# A nanobody against a PAS domain S-box protein

The target, a PAS domain S-box protein from Shouchella clausii (possibly just one domain of it): MYRIDLHGNIVDLNDKFMQVTGYKQEDALGKSILTYVQPDDHERLRWKLEQVKLTRRAHQCNQVRINHRYGDRVIVNCASVPIIIDNELVGITGYATNITKY

The starting nanobody: QVQLQESGGGLVQAGGSLRLSCAASGNTSSIGLVGWYRQAPGKEREFVAGILGGRTRYADSVKGRFTISRDNAKNTVYLQMNSLKPEDTAVYYCAALDSVTYRSYWGQGTQVTVSS

In silico complex, binder last:
């Protein structure tokens, strides 16, 4: 699970973040979520996050390659969901499912 | 407050072309992403094309056939639709996202009908 603000910066994570990326949650808070995504996937994910904000609906971004701390190959499917409080968009939450094949 | 008005829809035979326009009025100074979406009867609204800054993106089903462009002087975004197929039949909506307030604005839609 991750939660990001509307600028794409990490505001909350659960323990699975370390299992997927190898990085500590405390080191990731305040950084862009794109920090943990391989550069070739940045534009595709950025566009999906903009679509979540524009449509106020959930969007999936499949086969996203992760920057793992130790260089391991990790591929996830992401689902991102708008956070709406009192009819205002305040952030995006979601989850990543590890789909890496060995 | 932003208002979007679509125009240019209509009936066209398969293989034909249409150009849709989305004119924006009001306080447009912080509008970022502008996109075209479409909805066929009984289906969910789907992304067609978007423009953000100088970058464009297209749904796979329209890539190579549709072109999105922007005329900043006219506050208008265009969708040039070539090689139209019956599957392109839908109501086409223009949408814009304010990059400061994160408010979304949607037009009323324009019908595109492609006959075989």
């Amino acid at each position: 699970m991750y939660r990001i603000d509307l600028h794409g910066n990490i505001v909350d994570l659960n323990d699975k973040f370390m299992q997927v990326t190898g990085y500590k949650q405390e080191d990731a808070l305040g950084k862009s979520i794109l920090t943990y995504v391989q550069p070739d996937d940045h534009e595709r994910l950025r566009w999906k996050l903009e679509q979540v904000k524009l449509t106020r609906r959930a969007h999936q971004c499949n086969q996203v390659r992760i920057n793992h701390r130790y260089g391991d190959r990790v591929i996830v499917n992401c689902a991102s969901v708008p956070i709406i409080i009192d009819n205002e968009l305040v952030g995006i939450t979601g989850y990543a499912t590890n789909i890496t094949k060995y | 407050q932003v208002q979007l008005q679509e125009s240019g829809g209509g009936l066209v035979q398969a293989g034909g072309s249409l150009r849709l326009s989305c004119a924006a009025s009001g306080n447009t100074s912080s509008i970022g992403l502008v996109g075209w979406y479409r909805q066929a009867p009984g289906k969910e609204r789907e992304f067609v094309a978007g423009i953000l800054g100088g970058r464009t993106r297209y749904a796979d089903s329209v890539k190579g056939r549709f072109t999105i462009s922007r005329d900043n002087a006219k506050n208008t975004v265009y969708l040039q639709m070539n090689s139209l197929k019956p599957e392109d039949t839908a109501v086409y909506y223009c949408a814009a996202l304010d990059s400061v307030t994160y408010r979304s604005y949607w037009g009323q839609g324009t019908q595109v009908t492609v006959s075989s």

The site is mainly helical, running from target Glu43 through Trp47, Glu50, Lys53 and Leu54 to Thr55, with loop residues such as Leu6 and His7 alongside. Numbering is sequential along each chain, without an antibody scheme. All structures and binding effects here come from computation rather than measurement. Each candidate is made from the best design so far and compared with it.

## CDR1 and CDR3 along the helix

Problem: Binder Leu33, in CDR1, rests against target Trp47, Glu50 and Leu54. Is predicted binding up, down or flat after p.Leu33Pro?

Solution: Far down, with no reliable placement on the target. Proline probably lacks leucine's reach, and its ring may strain the backbone.

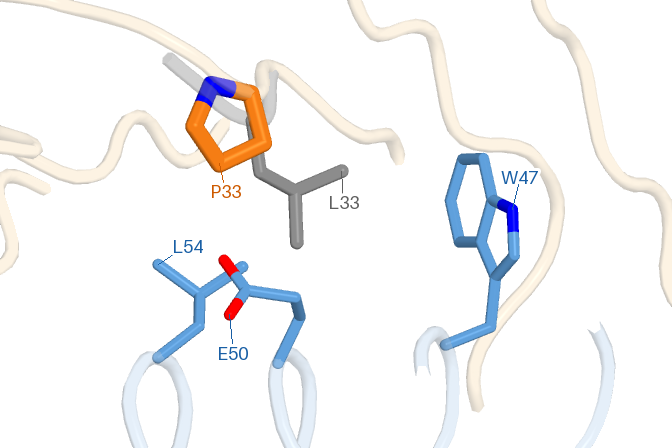
The p.Leu33Pro mutation beside target Trp47, Glu50 and Leu54, with the old side chain gray, the new one orange and target residues blue. Each close-up shows one of several predicted models, with close polar atoms joined by dashes; the text counts only contacts that most of the models share.

Problem: In CDR3, binder Tyr102 touches target Leu6 and Lys53 and hydrogen-bonds to His7. Is predicted binding better after p.Tyr102Phe, or not?

Solution: Better, yes, and the mutation is kept. Phe102 gives up the hydrogen bond but packs against Leu6, His7 and Lys53. A polar group pays to shed water, and the hydroxyl may not have repaid that cost.

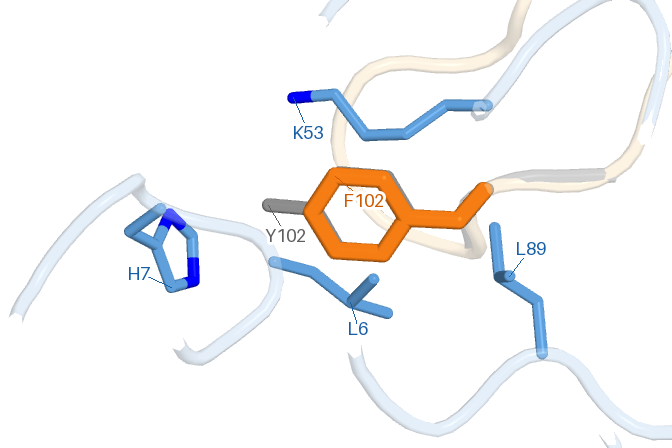
The p.Tyr102Phe mutation with target Leu6, His7, Lys53 and Leu89.

Problem: Binder Ser104, also in CDR3, lies against target Leu54 and hydrogen-bonds to its backbone. Good or bad for modelled binding: p.Ser104Trp?

Solution: Very bad. No convincing complex emerges. Serine sits close to the target's main chain, where a double ring is unlikely to fit.

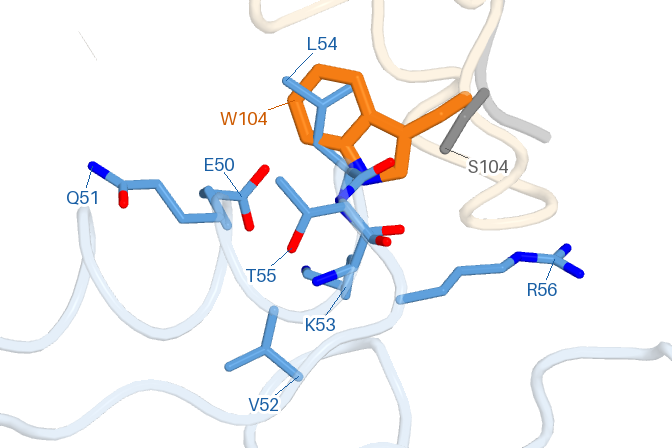
The p.Ser104Trp mutation with target residues Glu50 through Arg56.

Problem: Binder Ser104 thus keeps its bond to target Leu54. What is the expected affinity change for p.Ser104Tyr, which retains a hydroxyl?

Solution: A large decrease, with the binding mode left uncertain. Tyrosine carries its hydroxyl beyond a bulky ring, presumably too far out to replace serine's.

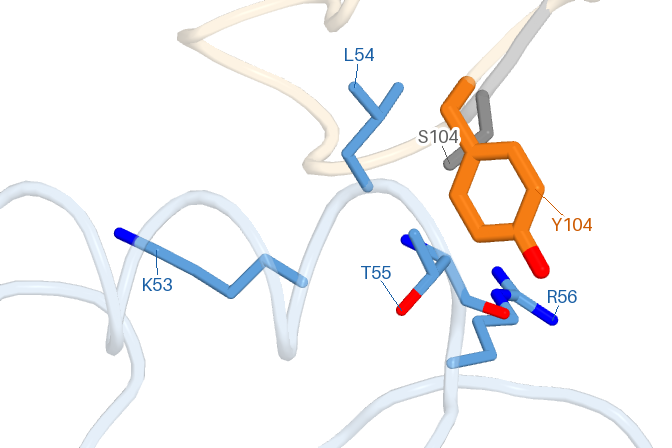
The p.Ser104Tyr mutation with target Lys53, Leu54, Thr55 and Arg56.

Problem: Return to binder Leu33, among target Trp47, Glu50 and Leu54. Going by the predictions, should p.Leu33Phe be avoided?

Solution: Yes, predicted binding drops sharply, and the nanobody finds no dependable fit. Being hydrophobic seems insufficient here: a flat, rigid ring may crowd a space that suits branched leucine.

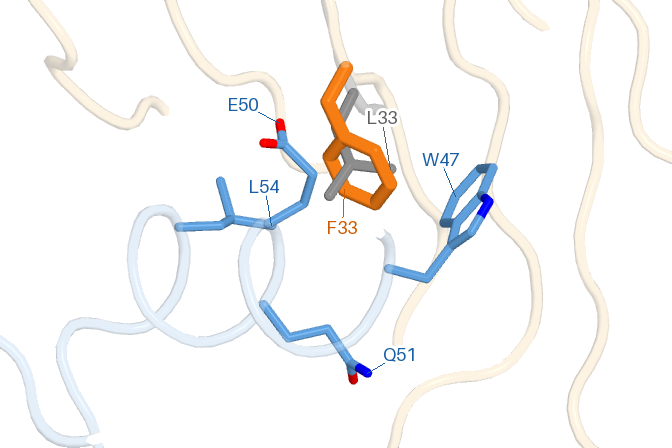
The p.Leu33Phe mutation with target Trp47, Glu50, Gln51 and Leu54.

## CDR2 and CDR3, from target Glu43 to Leu54

Problem: Binder Thr56, in CDR2, only grazes target Trp47. Up, down or flat: computed binding after p.Thr56Leu?

Solution: Up, so Leu56 joins Phe102 in the best design so far. It still hardly meets Trp47, but contacts appear elsewhere: binder Leu33 with target Gln51, binder Phe47 with target Trp47, and binder Leu52 with target Glu50. The benefit may be indirect, through a small shift in how the nanobody sits.

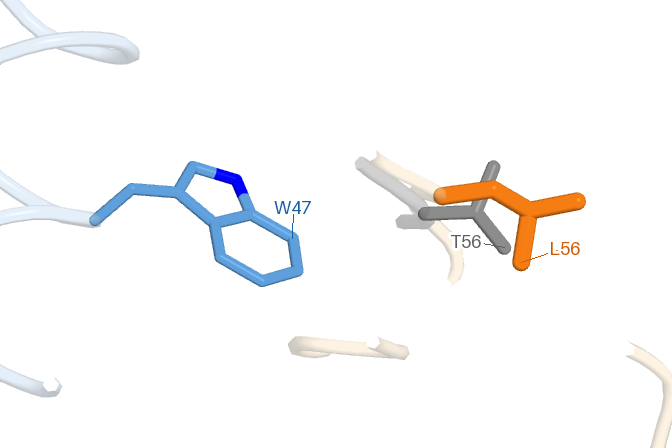
The p.Thr56Leu mutation beside target Trp47.

Problem: Binder Ser104 now hydrogen-bonds to the backbone of both target Lys53 and Leu54, and packs against the latter. Is predicted binding better after p.Ser104Gly, or not?

Solution: Not. It's worse. Glycine just brushes Leu54, the hydrogen bonds vanish, and binder Leu33 loses target Gln51. Serine appears to contribute a useful hydroxyl as well as small size.

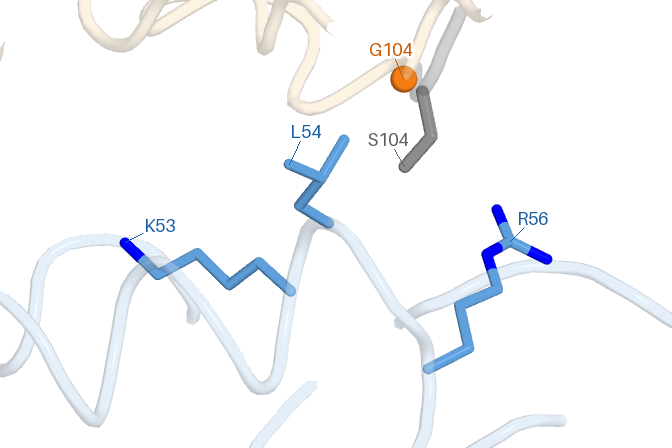
The p.Ser104Gly mutation with target Lys53, Leu54 and Arg56.

Problem: Binder Leu52, in CDR2, leans on target Trp47 and Glu50. Good or bad for computed binding: p.Leu52Phe?

Solution: Bad, by a wide margin, and no trustworthy arrangement is found. Aromatic rings can stack on tryptophan, but this spot probably lacks the room or the angle.

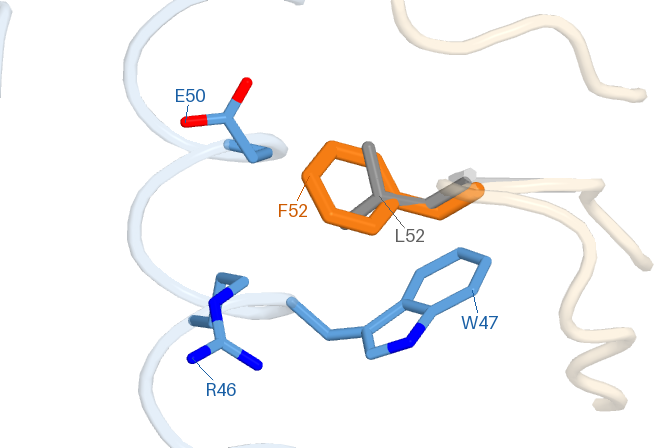
The p.Leu52Phe mutation with target Arg46, Trp47 and Glu50.

Problem: Binder Arg55, in CDR2, forms a salt bridge with target Glu43. What is the expected affinity change for p.Arg55Ser?

Solution: An increase, and Ser55 is carried forward. It hydrogen-bonds to Glu43 and Trp47 and nestles against the latter, although binder Phe47 loses target Gln51. A short polar side chain may serve both partners at less cost than immobilizing a long arginine.

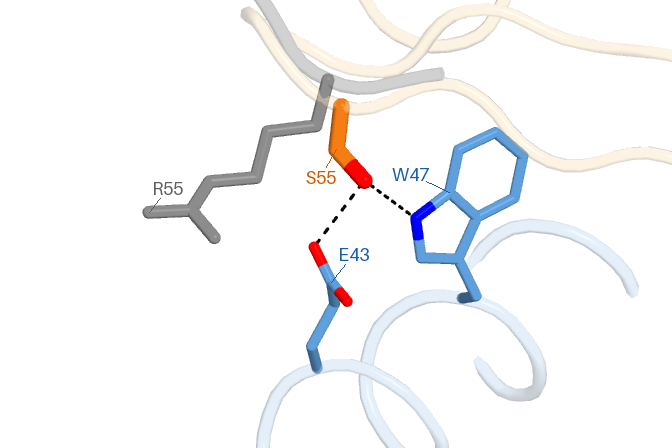
The p.Arg55Ser mutation with target Glu43 and Trp47.

Problem: Binder Leu97, in CDR3, contacts target Glu50, Lys53 and Leu54. Do the predictions advise avoiding p.Leu97Arg?

Solution: Yes, modelled binding falls steeply, leaving no credible complex. Arginine could in principle pair with Glu50, but it probably spoils the nonpolar packing and brings positive charge near Lys53.

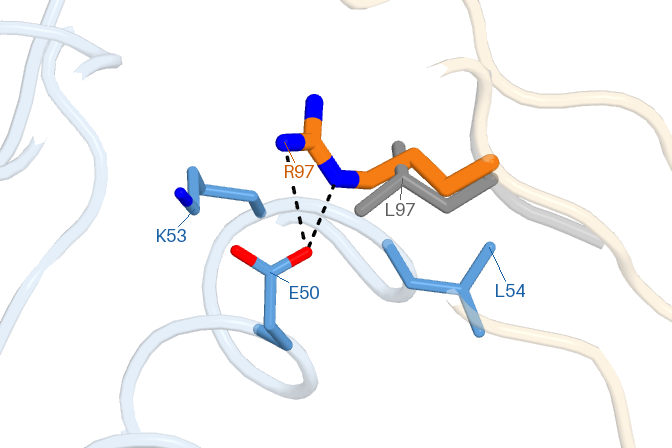
The p.Leu97Arg mutation with target Glu50, Lys53 and Leu54.

Problem: Binder Arg57, in CDR2, makes a salt bridge with target Glu43 and lies along Trp47. Is modelled binding up, down or flat after p.Arg57Leu?

Solution: Far down, with no settled position on the target. Leucine cannot pair with Glu43 and has less reach along Trp47. Unlike the arginine at binder position 55, this one seems hard to spare.

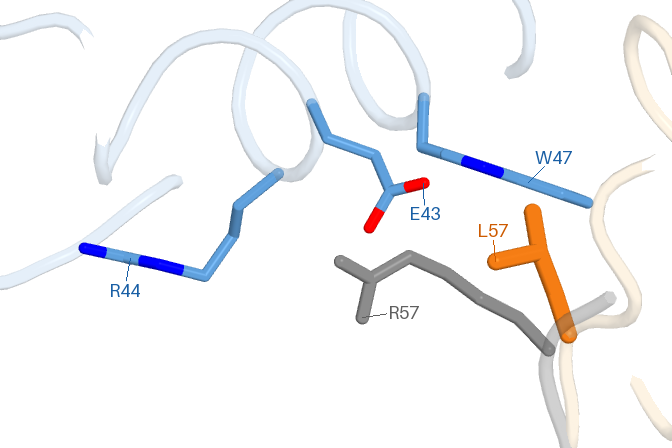
The p.Arg57Leu mutation with target Glu43, Arg44 and Trp47.

Problem: With Leu56 and Ser55 in place, binder Ser104 still bonds to the backbone of target Lys53 and Leu54. Is predicted binding better after p.Ser104Trp in this setting, or not?

Solution: Not. It's much worse, again without a reliable fit. The CDR2 mutations apparently open no space here.

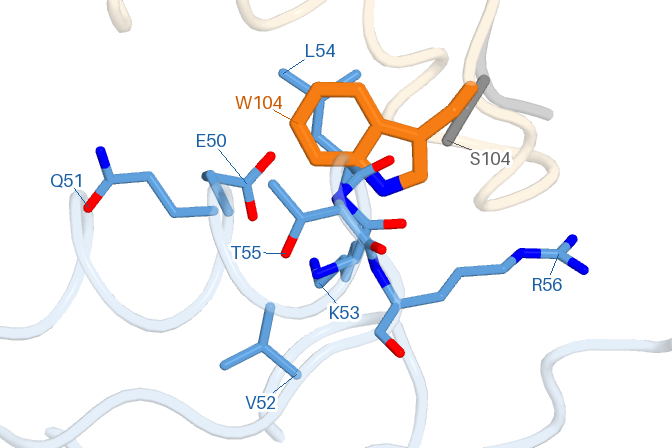
The p.Ser104Trp mutation among target residues Glu50 through Arg56.

## Around target Trp47 and Leu54

Problem: Binder Leu56 makes only glancing contact with target Trp47. Good or bad for predicted binding: p.Leu56Ile?

Solution: Neither good nor bad, so leucine stays. Isoleucine is equally peripheral, which may be why moving the branch point matters little.

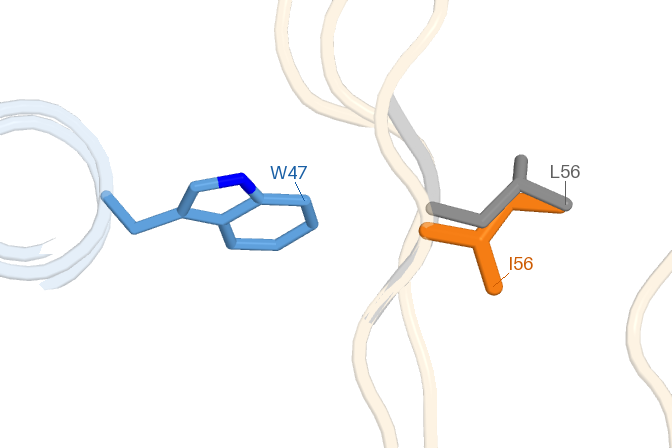
The p.Leu56Ile mutation beside target Trp47.

Problem: Binder Ala95, at the base of CDR3, sits against target Leu54. What is the expected affinity change for p.Ala95Trp?

Solution: A large decrease, and the complex cannot be modelled with confidence. Several binder side chains already surround Leu54, so tryptophan likely occupies room the target needs.

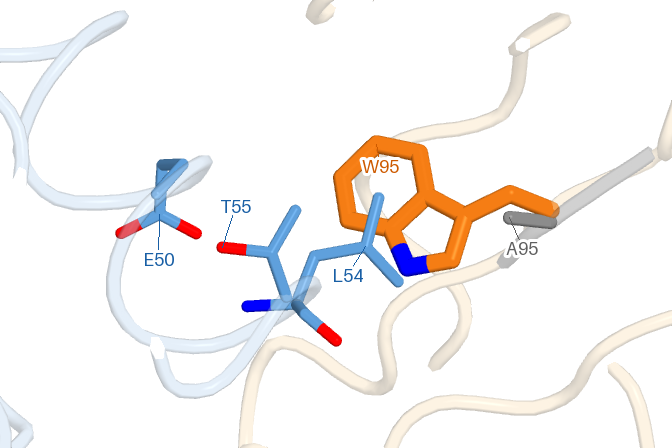
The p.Ala95Trp mutation with target Glu50, Leu54 and Thr55.

Problem: Binder Leu33 now touches target Trp47, Glu50, Gln51 and Leu54. On the predictions, should p.Leu33Asn be avoided?

Solution: Yes, expected binding drops heavily, with no clear binding mode. Asparagine is near leucine in size but polar. Together with proline and phenylalanine, it suggests that both shape and nonpolar character matter here.

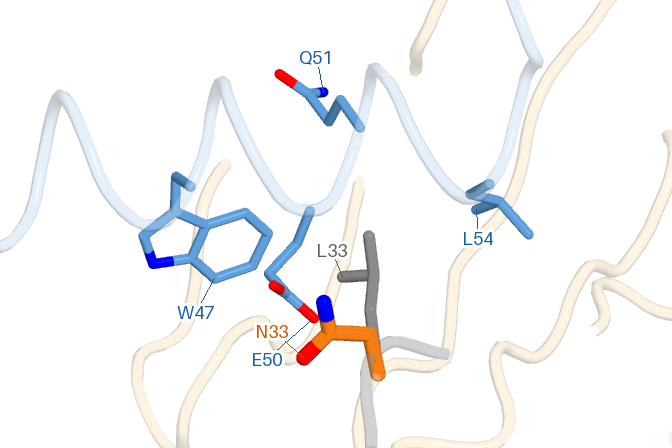
The p.Leu33Asn mutation with target Trp47, Glu50, Gln51 and Leu54.

## CDR2 facing target Glu43 and Trp47

Problem: Binder Ser55 hydrogen-bonds to target Glu43 and Trp47 and packs against the tryptophan. Up, down or flat: predicted binding after p.Ser55Leu?

Solution: Far down. Leucine touches Glu43 but loses both hydrogen bonds and the Trp47 packing. A greasy side chain is probably a poor neighbour for that carboxylate.

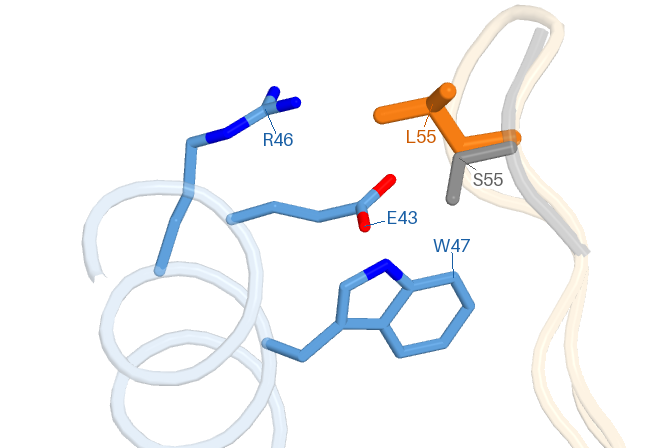
The p.Ser55Leu mutation with target Glu43, Arg46 and Trp47.

Problem: Binder Leu56 remains at the fringe of target Trp47. Is computed binding better after p.Leu56Tyr, or not?

Solution: Not better; essentially unchanged, and leucine is retained. Tyrosine also only skims Trp47. These faint contacts do not explain why leucine, isoleucine and tyrosine fare alike while threonine falls short.

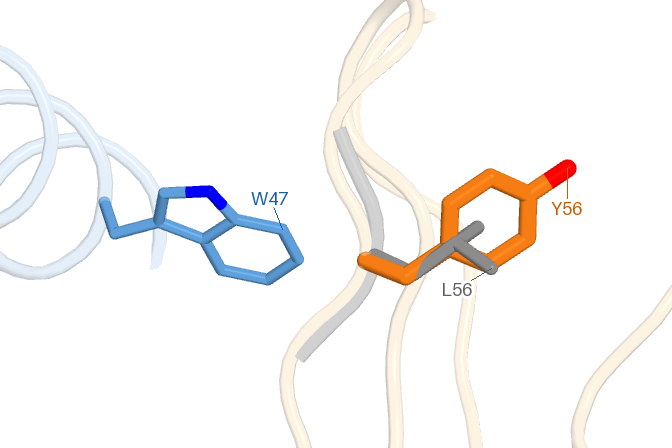
The p.Leu56Tyr mutation beside target Trp47.

Problem: Binder Gly50, in CDR2, scarcely reaches target Trp47. Good or bad for modelled binding: p.Gly50Asp?

Solution: Very bad, and no convincing placement results. Glycine may be leaving room for the tryptophan, where aspartate would add bulk and bury a charge. A residue with little contact can still be hard to replace.

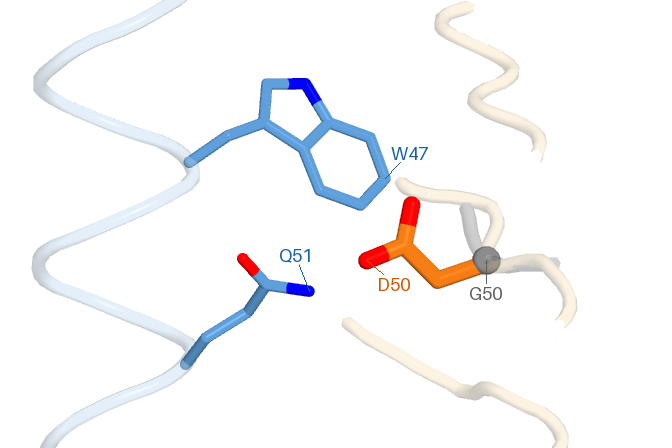
The p.Gly50Asp mutation with target Trp47 and Gln51.

Problem: Binder Ser55 still hydrogen-bonds to target Glu43 and Trp47. What is the expected affinity change for p.Ser55Thr?

Solution: None to speak of, so serine stays. Threonine keeps the hydrogen bond to Trp47 and packs against Glu43 instead of bonding to it. A small side chain with a hydroxyl seems to be the shared advantage over arginine and leucine.

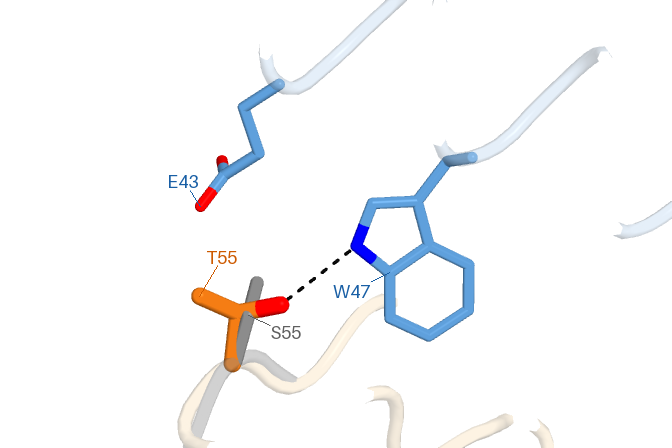
The p.Ser55Thr mutation with target Glu43 and Trp47.

## The whole interface

The best design overall is p.Arg55Ser/p.Thr56Leu/p.Tyr102Phe. It is predicted to bind far better than the starting nanobody, and its interface is modelled with confidence.

Its sequence: QVQLQESGGGLVQAGGSLRLSCAASGNTSSIGLVGWYRQAPGKEREFVAGILGGSLRYADSVKGRFTISRDNAKNTVYLQMNSLKPEDTAVYYCAALDSVTFRSYWGQGTQVTVSS

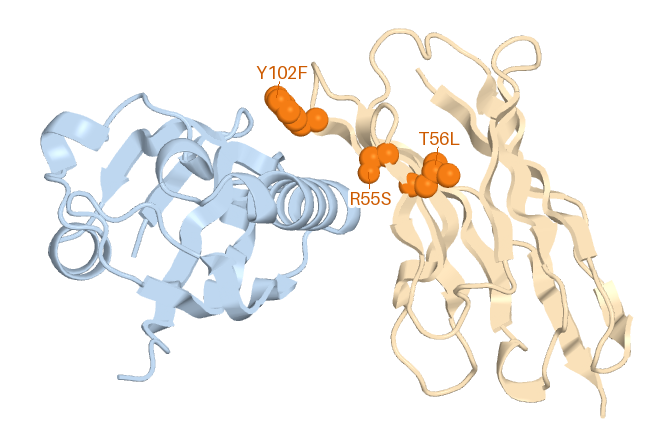
The final complex, with the target pale blue, the binder pale orange and the side chains that differ from the start as orange spheres.

The predictions favor a close fit around target Trp47 and Leu54. On the binder, that means leucine at 33, 52 and 97, with little bulk at Gly50 and Ala95. The nanobody's framework contributes too, though untested by mutation: its Phe47 meets target Trp47, its Tyr37 and Trp106 cover target Leu54 and Thr55, and its Glu44 pairs with target Arg57.

For polar contacts, they favor binder Arg57 against target Glu43, serine or threonine at binder 55 to hydrogen-bond with Trp47, and binder Ser104 against the backbone of target Lys53 and Leu54. At the edges, phenylalanine is preferred to tyrosine at binder 102, and binder 56 accepts leucine, isoleucine or tyrosine.

They disfavor aromatic bulk at binder 33, 52, 95 and 104, proline or asparagine at 33, aspartate at 50, arginine at 97, and replacing the polar side chains at 55 and 57 with leucine or at 104 with glycine.